Side-chain substitutions in a nanobody against a nuclear pore complex subunit

The target is a nuclear pore complex subunit from the Bacteroidota/Chlorobiota group, or possibly one domain of it.

Target sequence: MSEPINLEKTKNSPEIILDKGASIFKIAGRSIVEDPKDFYTPIYNWIEDYIKAPLKATNFVFDLEYFNSSSARQIMEIIMLLEKIPATGNKVKVDWLYEEGDEMSKERGDEIKLVSKLDFEIKEYPAEDF

Starting nanobody, numbered sequentially along the chain: QVQLQESGGGLVQAGGSLRLSCAASGSISDFSHLDWDRQAPGKQRELVATILRGGSTIYADSVKGRFTISRDNAKNTVYLQMNSLKPEDTAVYYCNAHRIAYLGDLDDYWGQGTQVTVSS

All structures and binding effects described here come from prediction rather than measurement.

The first step, His98Arg in CDR3, is predicted to tighten the nanobody's hold on the target. Histidine makes no steady contact, whereas arginine packs against target Met80 and forms a salt bridge with Glu83. Its greater reach and positive charge probably outweigh the nearby like charge of target Lys117. This variant becomes the baseline.

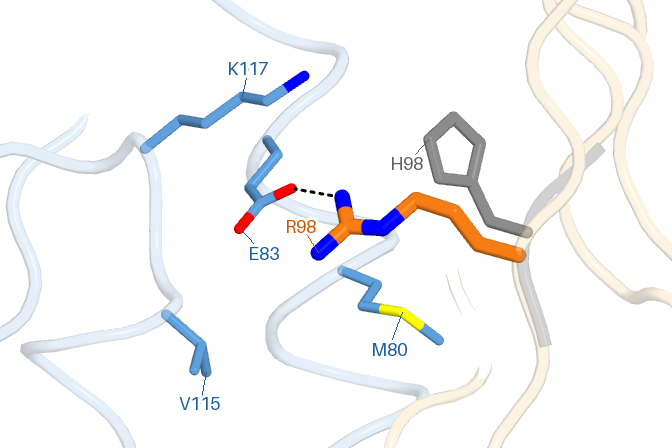
His98Arg near target Met80, Glu83, Val115 and Lys117, with the old side chain in gray, the new one in orange and target residues in blue. In every panel, a dashed line is a polar contact in that particular model; the text counts only contacts that most of the models share.

After Ser56Asp in CDR2, predicted binding remains comparable. Serine hydrogen-bonds to target Glu48 and Lys52, while aspartate forms a salt bridge with the lysine but sits close to the glutamate. Attraction and repulsion may cancel, and Ser56 stays.

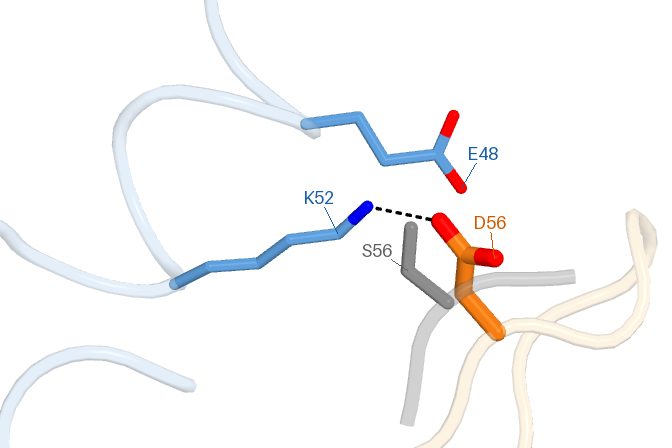
Ser56Asp with target Glu48 and Lys52.

His33Ser+Leu103Asp is a predicted improvement on the baseline. In CDR1, histidine's packing against target Met80 and Lys84 gives way to a serine hydrogen bond to Lys84. In CDR3, Leu103 only grazes target Arg73, and aspartate finds no steady partner. A small polar residue may suit position 33, but neither substitution can be credited alone. Both are carried forward.

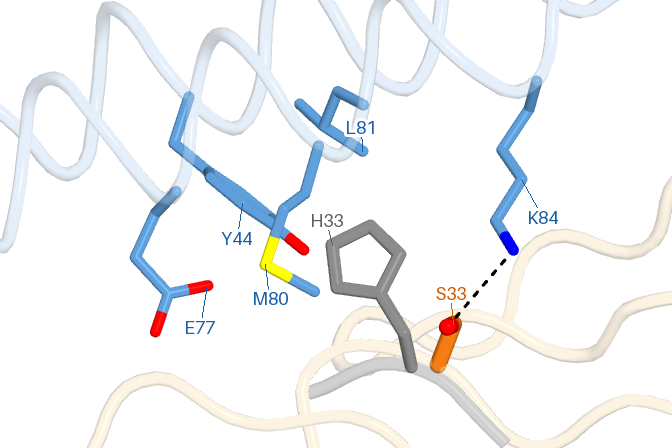
His33Ser with target Tyr44, Glu77, Met80, Leu81 and Lys84.

For the Leu52Asn variant, predicted affinity declines sharply. This CDR2 leucine rests against Glu48, Leu81 and Lys84 on the target's helices, while asparagine merely brushes the two charged residues. Salt bridges from nanobody Asp35 and Asp37 to target Lys117 appear, but seemingly cannot replace the nonpolar packing. Leu52 is retained.

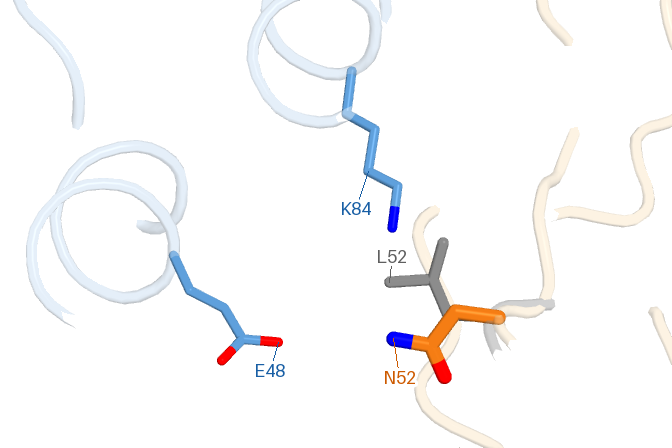
Leu52Asn with target Glu48 and Lys84, the earlier nanobody laid onto the new pose.

The modelled complex suggests that Ser32Arg in CDR1 leaves binding about the same. Serine hydrogen-bonds to target Glu77, whereas arginine packs against Tyr44, Met80 and Leu81 and forms salt bridges with Glu48 and Glu77. Lost hydrogen bonds from CDR2 to target Glu48 and Lys52 may offset these gains, as may the cost of partly burying a charge. The baseline stands.

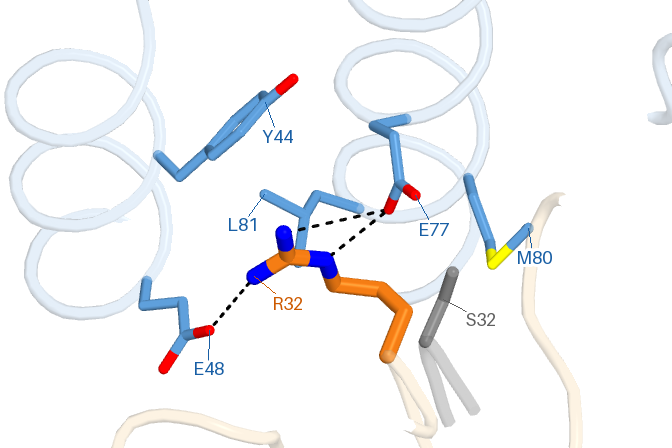
Ser32Arg with target Tyr44, Glu48, Glu77, Met80 and Leu81.

Modelled in complex with the target, Leu52Gln+Leu106Tyr is seemingly a far weaker binder. In the baseline, Leu52 covers target Glu48, Leu81 and Lys84, and Leu106 in CDR3 meets Met80. The variant cannot be placed reliably, so its contacts are unknown. A polar amide at 52 is suspect given the asparagine result, although the tyrosine may contribute. Neither is kept.

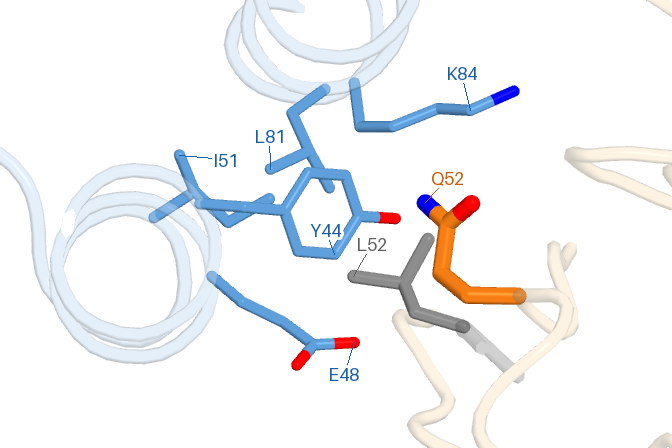
Leu52Gln with target Tyr44, Glu48, Ile51, Leu81 and Lys84.

With Asp35Trp+Ile100His, the predicted hold is much looser. The pair removes both the CDR1 salt bridge to target Lys84 and an aliphatic CDR3 side chain lying against Arg73, Met76, Glu77 and Met80. No trustworthy pose emerges. Either loss, or the bulk of tryptophan, could be responsible, and both substitutions are discarded.

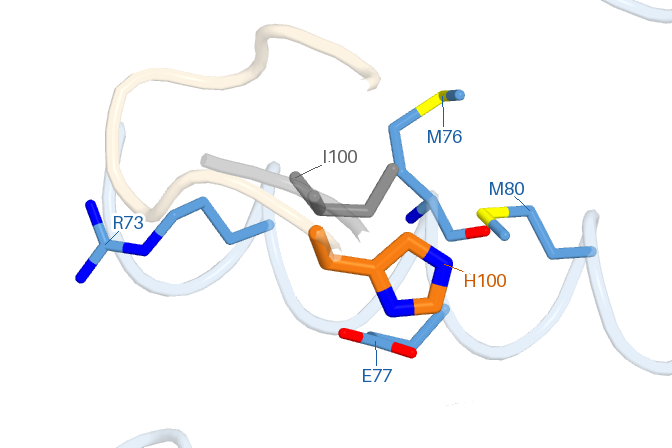
Ile100His with target Arg73, Met76, Glu77 and Met80, the variant laid onto the earlier design's pose.

Following Ser32Tyr, computed binding stays comparable. The hydrogen bond to target Glu77 is exchanged for ring packing on Met80, while nanobody Ile100 and Leu106 lose their contact with that methionine. The packing appears to be redistributed rather than increased, and serine remains.

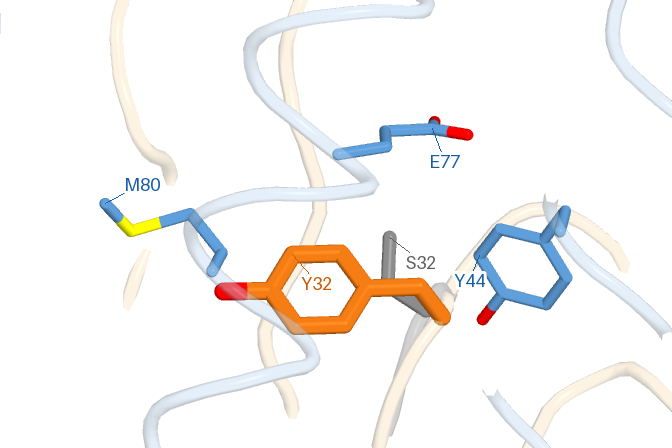
Ser32Tyr with target Tyr44, Glu77 and Met80.

Arg98Lys ranks as a predicted improvement on the baseline. Lysine gives up arginine's salt bridge with target Glu83 and remains near the like charges of Lys84 and Lys117, so its own contacts do not explain the gain. The backbone of nanobody Ile100 acquires a hydrogen bond to target Arg73, which hints that CDR3 settles more favorably. Lys98 enters the baseline.

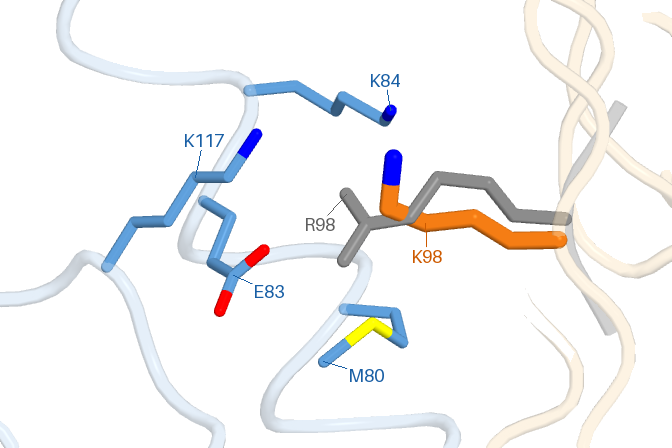
Arg98Lys with target Met80, Glu83, Lys84 and Lys117.

For Gly104Leu in CDR3, predicted affinity holds steady. Glycine lies only lightly against target Ala72, Arg73 and Met76, while leucine packs on Arg73. Contact with a flexible, charged side chain probably offers little hydrophobic burial, and the glycine is kept.

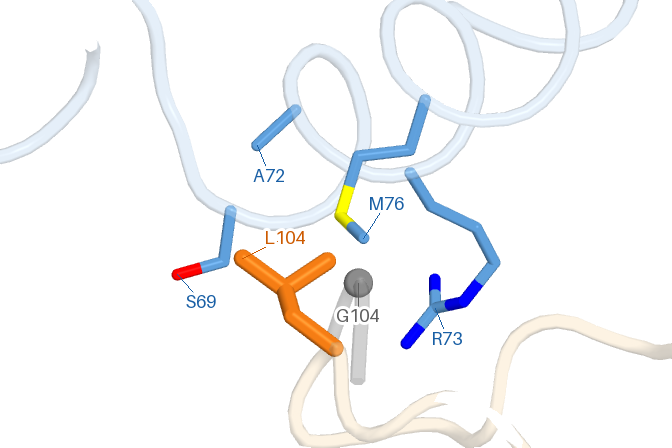
Gly104Leu with target Ser69, Ala72, Arg73 and Met76.

The model suggests that Ser33Gly loosens binding. Glycine loses serine's hydrogen bond to target Lys84 and makes no steady contact, and nanobody Ile100 no longer packs on target Met80. Small size alone therefore seems insufficient here, with the hydroxyl likely contributing. Ser33 stays.

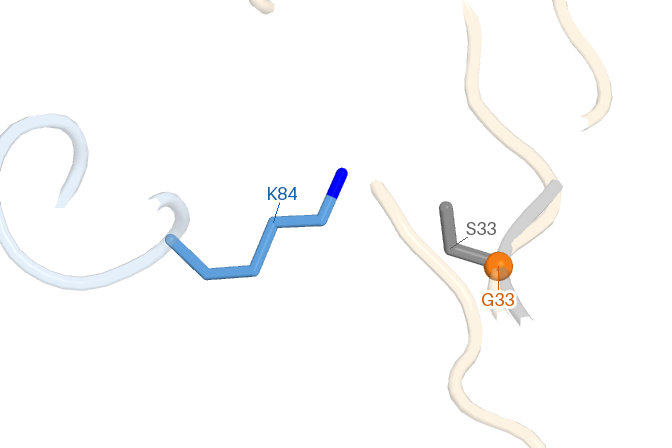
Ser33Gly with target Lys84.

The Ser32Gly variant is seemingly a weaker binder in the modelled complex. The hydrogen bond to target Glu77 disappears, leaving only a glancing contact with Tyr44. Unlike arginine or tyrosine, glycine offers nothing in exchange and may make CDR1 more flexible. The baseline is unchanged.

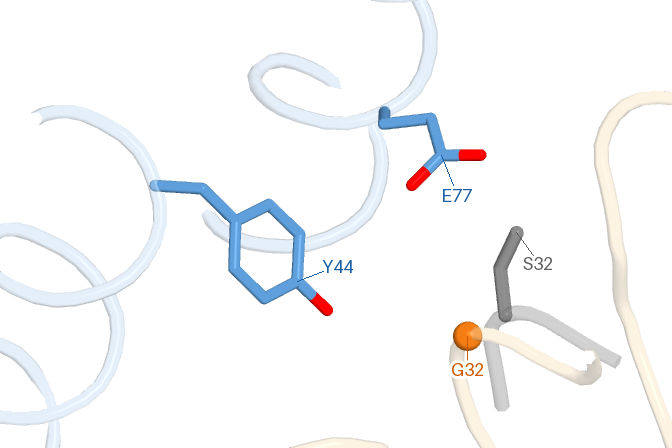
Ser32Gly with target Tyr44 and Glu77.

Ser32Phe is predicted to tighten the hold on the target. In place of serine's hydrogen bond, the ring packs against target Tyr44, Glu77, Met80 and Leu81. This largely nonpolar patch plausibly prefers a plain aromatic ring, which covers it without having to accommodate arginine's charge or tyrosine's hydroxyl. Phe32 is carried forward.

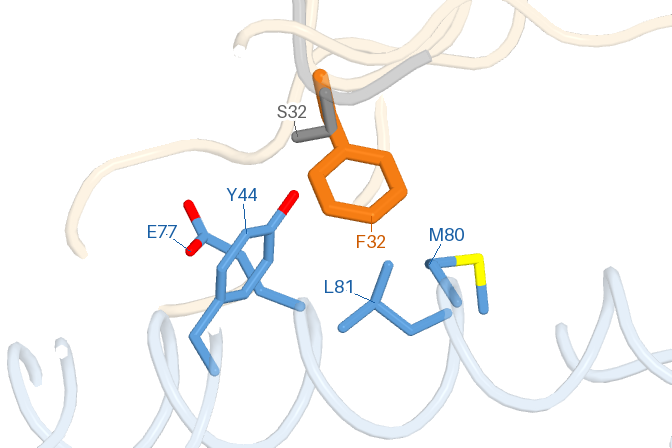
Ser32Phe with target Tyr44, Glu77, Met80 and Leu81.

Predicted binding after Leu106Ile remains comparable. Leucine packs on target Met80, and its isomer also reaches Met76, but nanobody Lys98 and Ile100 lose packing on target Met80 and Arg73, respectively. Either aliphatic shape seems to serve beside the methionines, and Leu106 is retained.

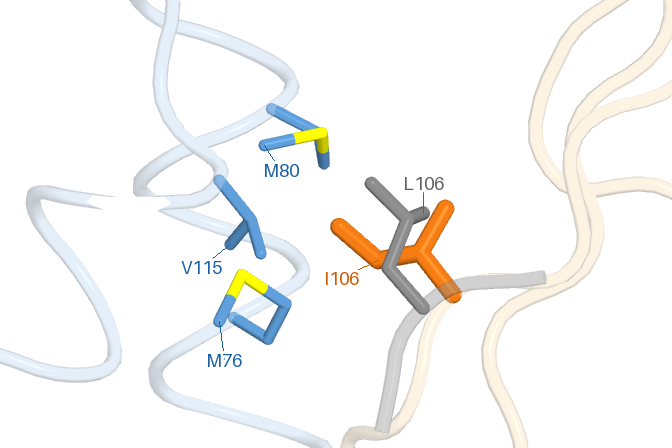
Leu106Ile with target Met76, Met80 and Val115.

Thr50Asp in CDR2 is a large predicted regression from the baseline. Threonine packs against target Lys84, whereas aspartate forms a salt bridge with it. The pose shifts, nanobody Asp35 loses its own bridge to that lysine, and Phe32 no longer packs on target Tyr44 and Leu81. The added carboxylate apparently competes for a partner already engaged, and Thr50 stays.

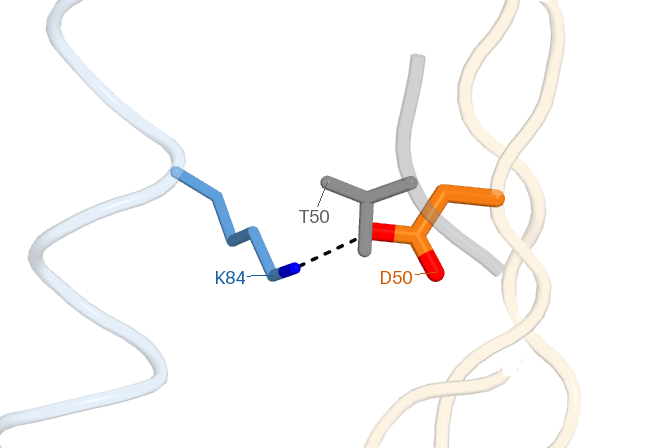
Thr50Asp with target Lys84.

For Leu52Phe+Tyr102Val, computed affinity declines. Phenylalanine keeps leucine's packing on target Glu48 and Leu81 and adds Lys84. In CDR3, tyrosine skims target Ser69, Ser70 and Arg73, while valine's backbone hydrogen-bonds to Arg73. However, nanobody Phe32 loses contact with target Tyr44, and Ser33 its hydrogen bond to Lys84. The larger ring at 52 may crowd CDR1, but the two effects cannot be separated, and neither substitution is adopted.

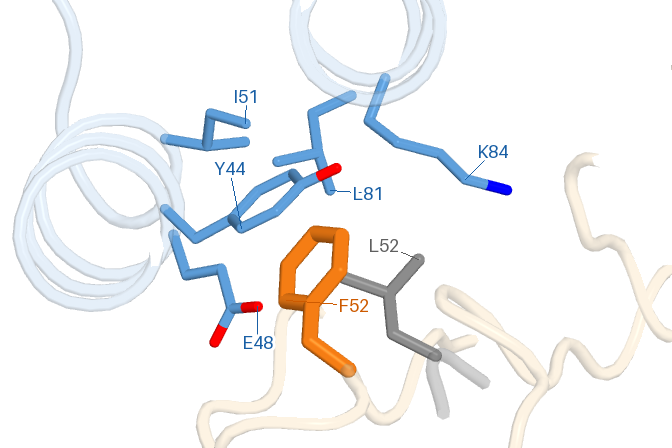
Leu52Phe with target Tyr44, Glu48, Ile51, Leu81 and Lys84.

The modelled complex suggests that Gly54Ser in CDR2 tightens binding. Glycine has no steady contact in the baseline, whereas serine hydrogen-bonds to target Glu48, and nanobody Ser56 gives up its bond to that residue. Position 54 may offer the carboxylate a better-placed donor, or serine may steady the loop. Ser54 joins the baseline.

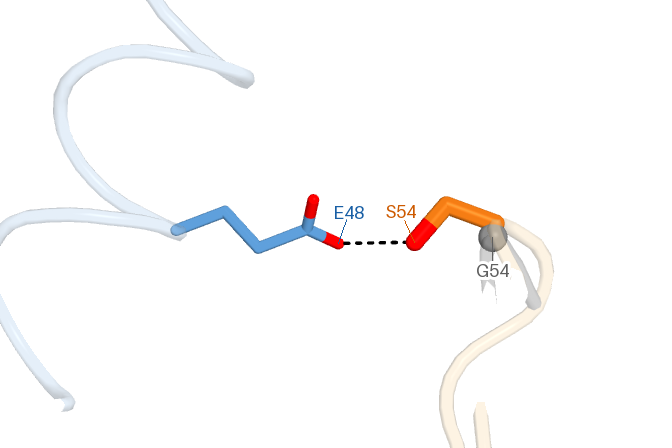
Gly54Ser with target Glu48.

The best design overall thus carries Ser32Phe+His33Ser+Gly54Ser+His98Lys+Leu103Asp. It is predicted to bind far better than the starting nanobody, and its interface is modelled with confidence.

Final sequence: QVQLQESGGGLVQAGGSLRLSCAASGSISDFFSLDWDRQAPGKQRELVATILRSGSTIYADSVKGRFTISRDNAKNTVYLQMNSLKPEDTAVYYCNAKRIAYDGDLDDYWGQGTQVTVSS

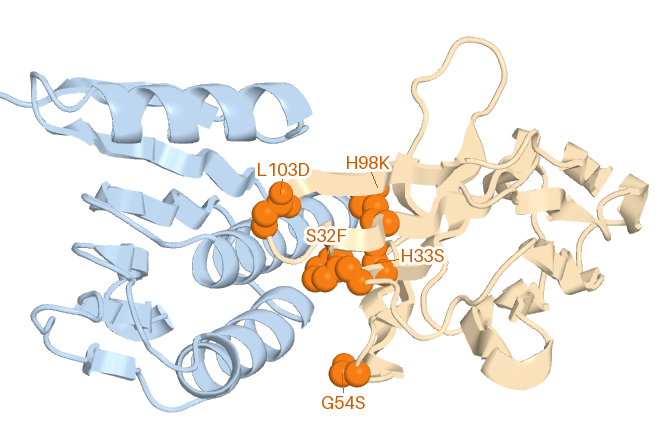
The whole final complex, with the target in pale blue, the nanobody in pale orange and side chains that differ from the start as orange spheres.

The predictions favor nonpolar cover for the target's helical surface around Tyr44, Met76, Met80 and Leu81. On the nanobody, this means phenylalanine at 32, leucine at 52 and either leucine or isoleucine at 106. Ile100 also covers this surface, although its replacement is tried only in a pair.

Around this core, the predictions favor well-placed polar partners. Target Lys84 takes a hydrogen bond from nanobody Ser33, a salt bridge from Asp35 and packing from the neutral Thr50. Target Glu48 pairs with nanobody Ser54, Lys52 with Ser56, and Glu77 with Arg53. Nanobody position 98 does better with a long basic side chain than with histidine, and lysine leads for reasons the contacts leave unclear.

On the nanobody, the predictions argue against a polar amide at 52, an additional carboxylate at 50 and glycine at 32 or 33. A new salt bridge or extra packing brings little predicted benefit when it comes beside a like charge or displaces contacts that neighboring residues already make.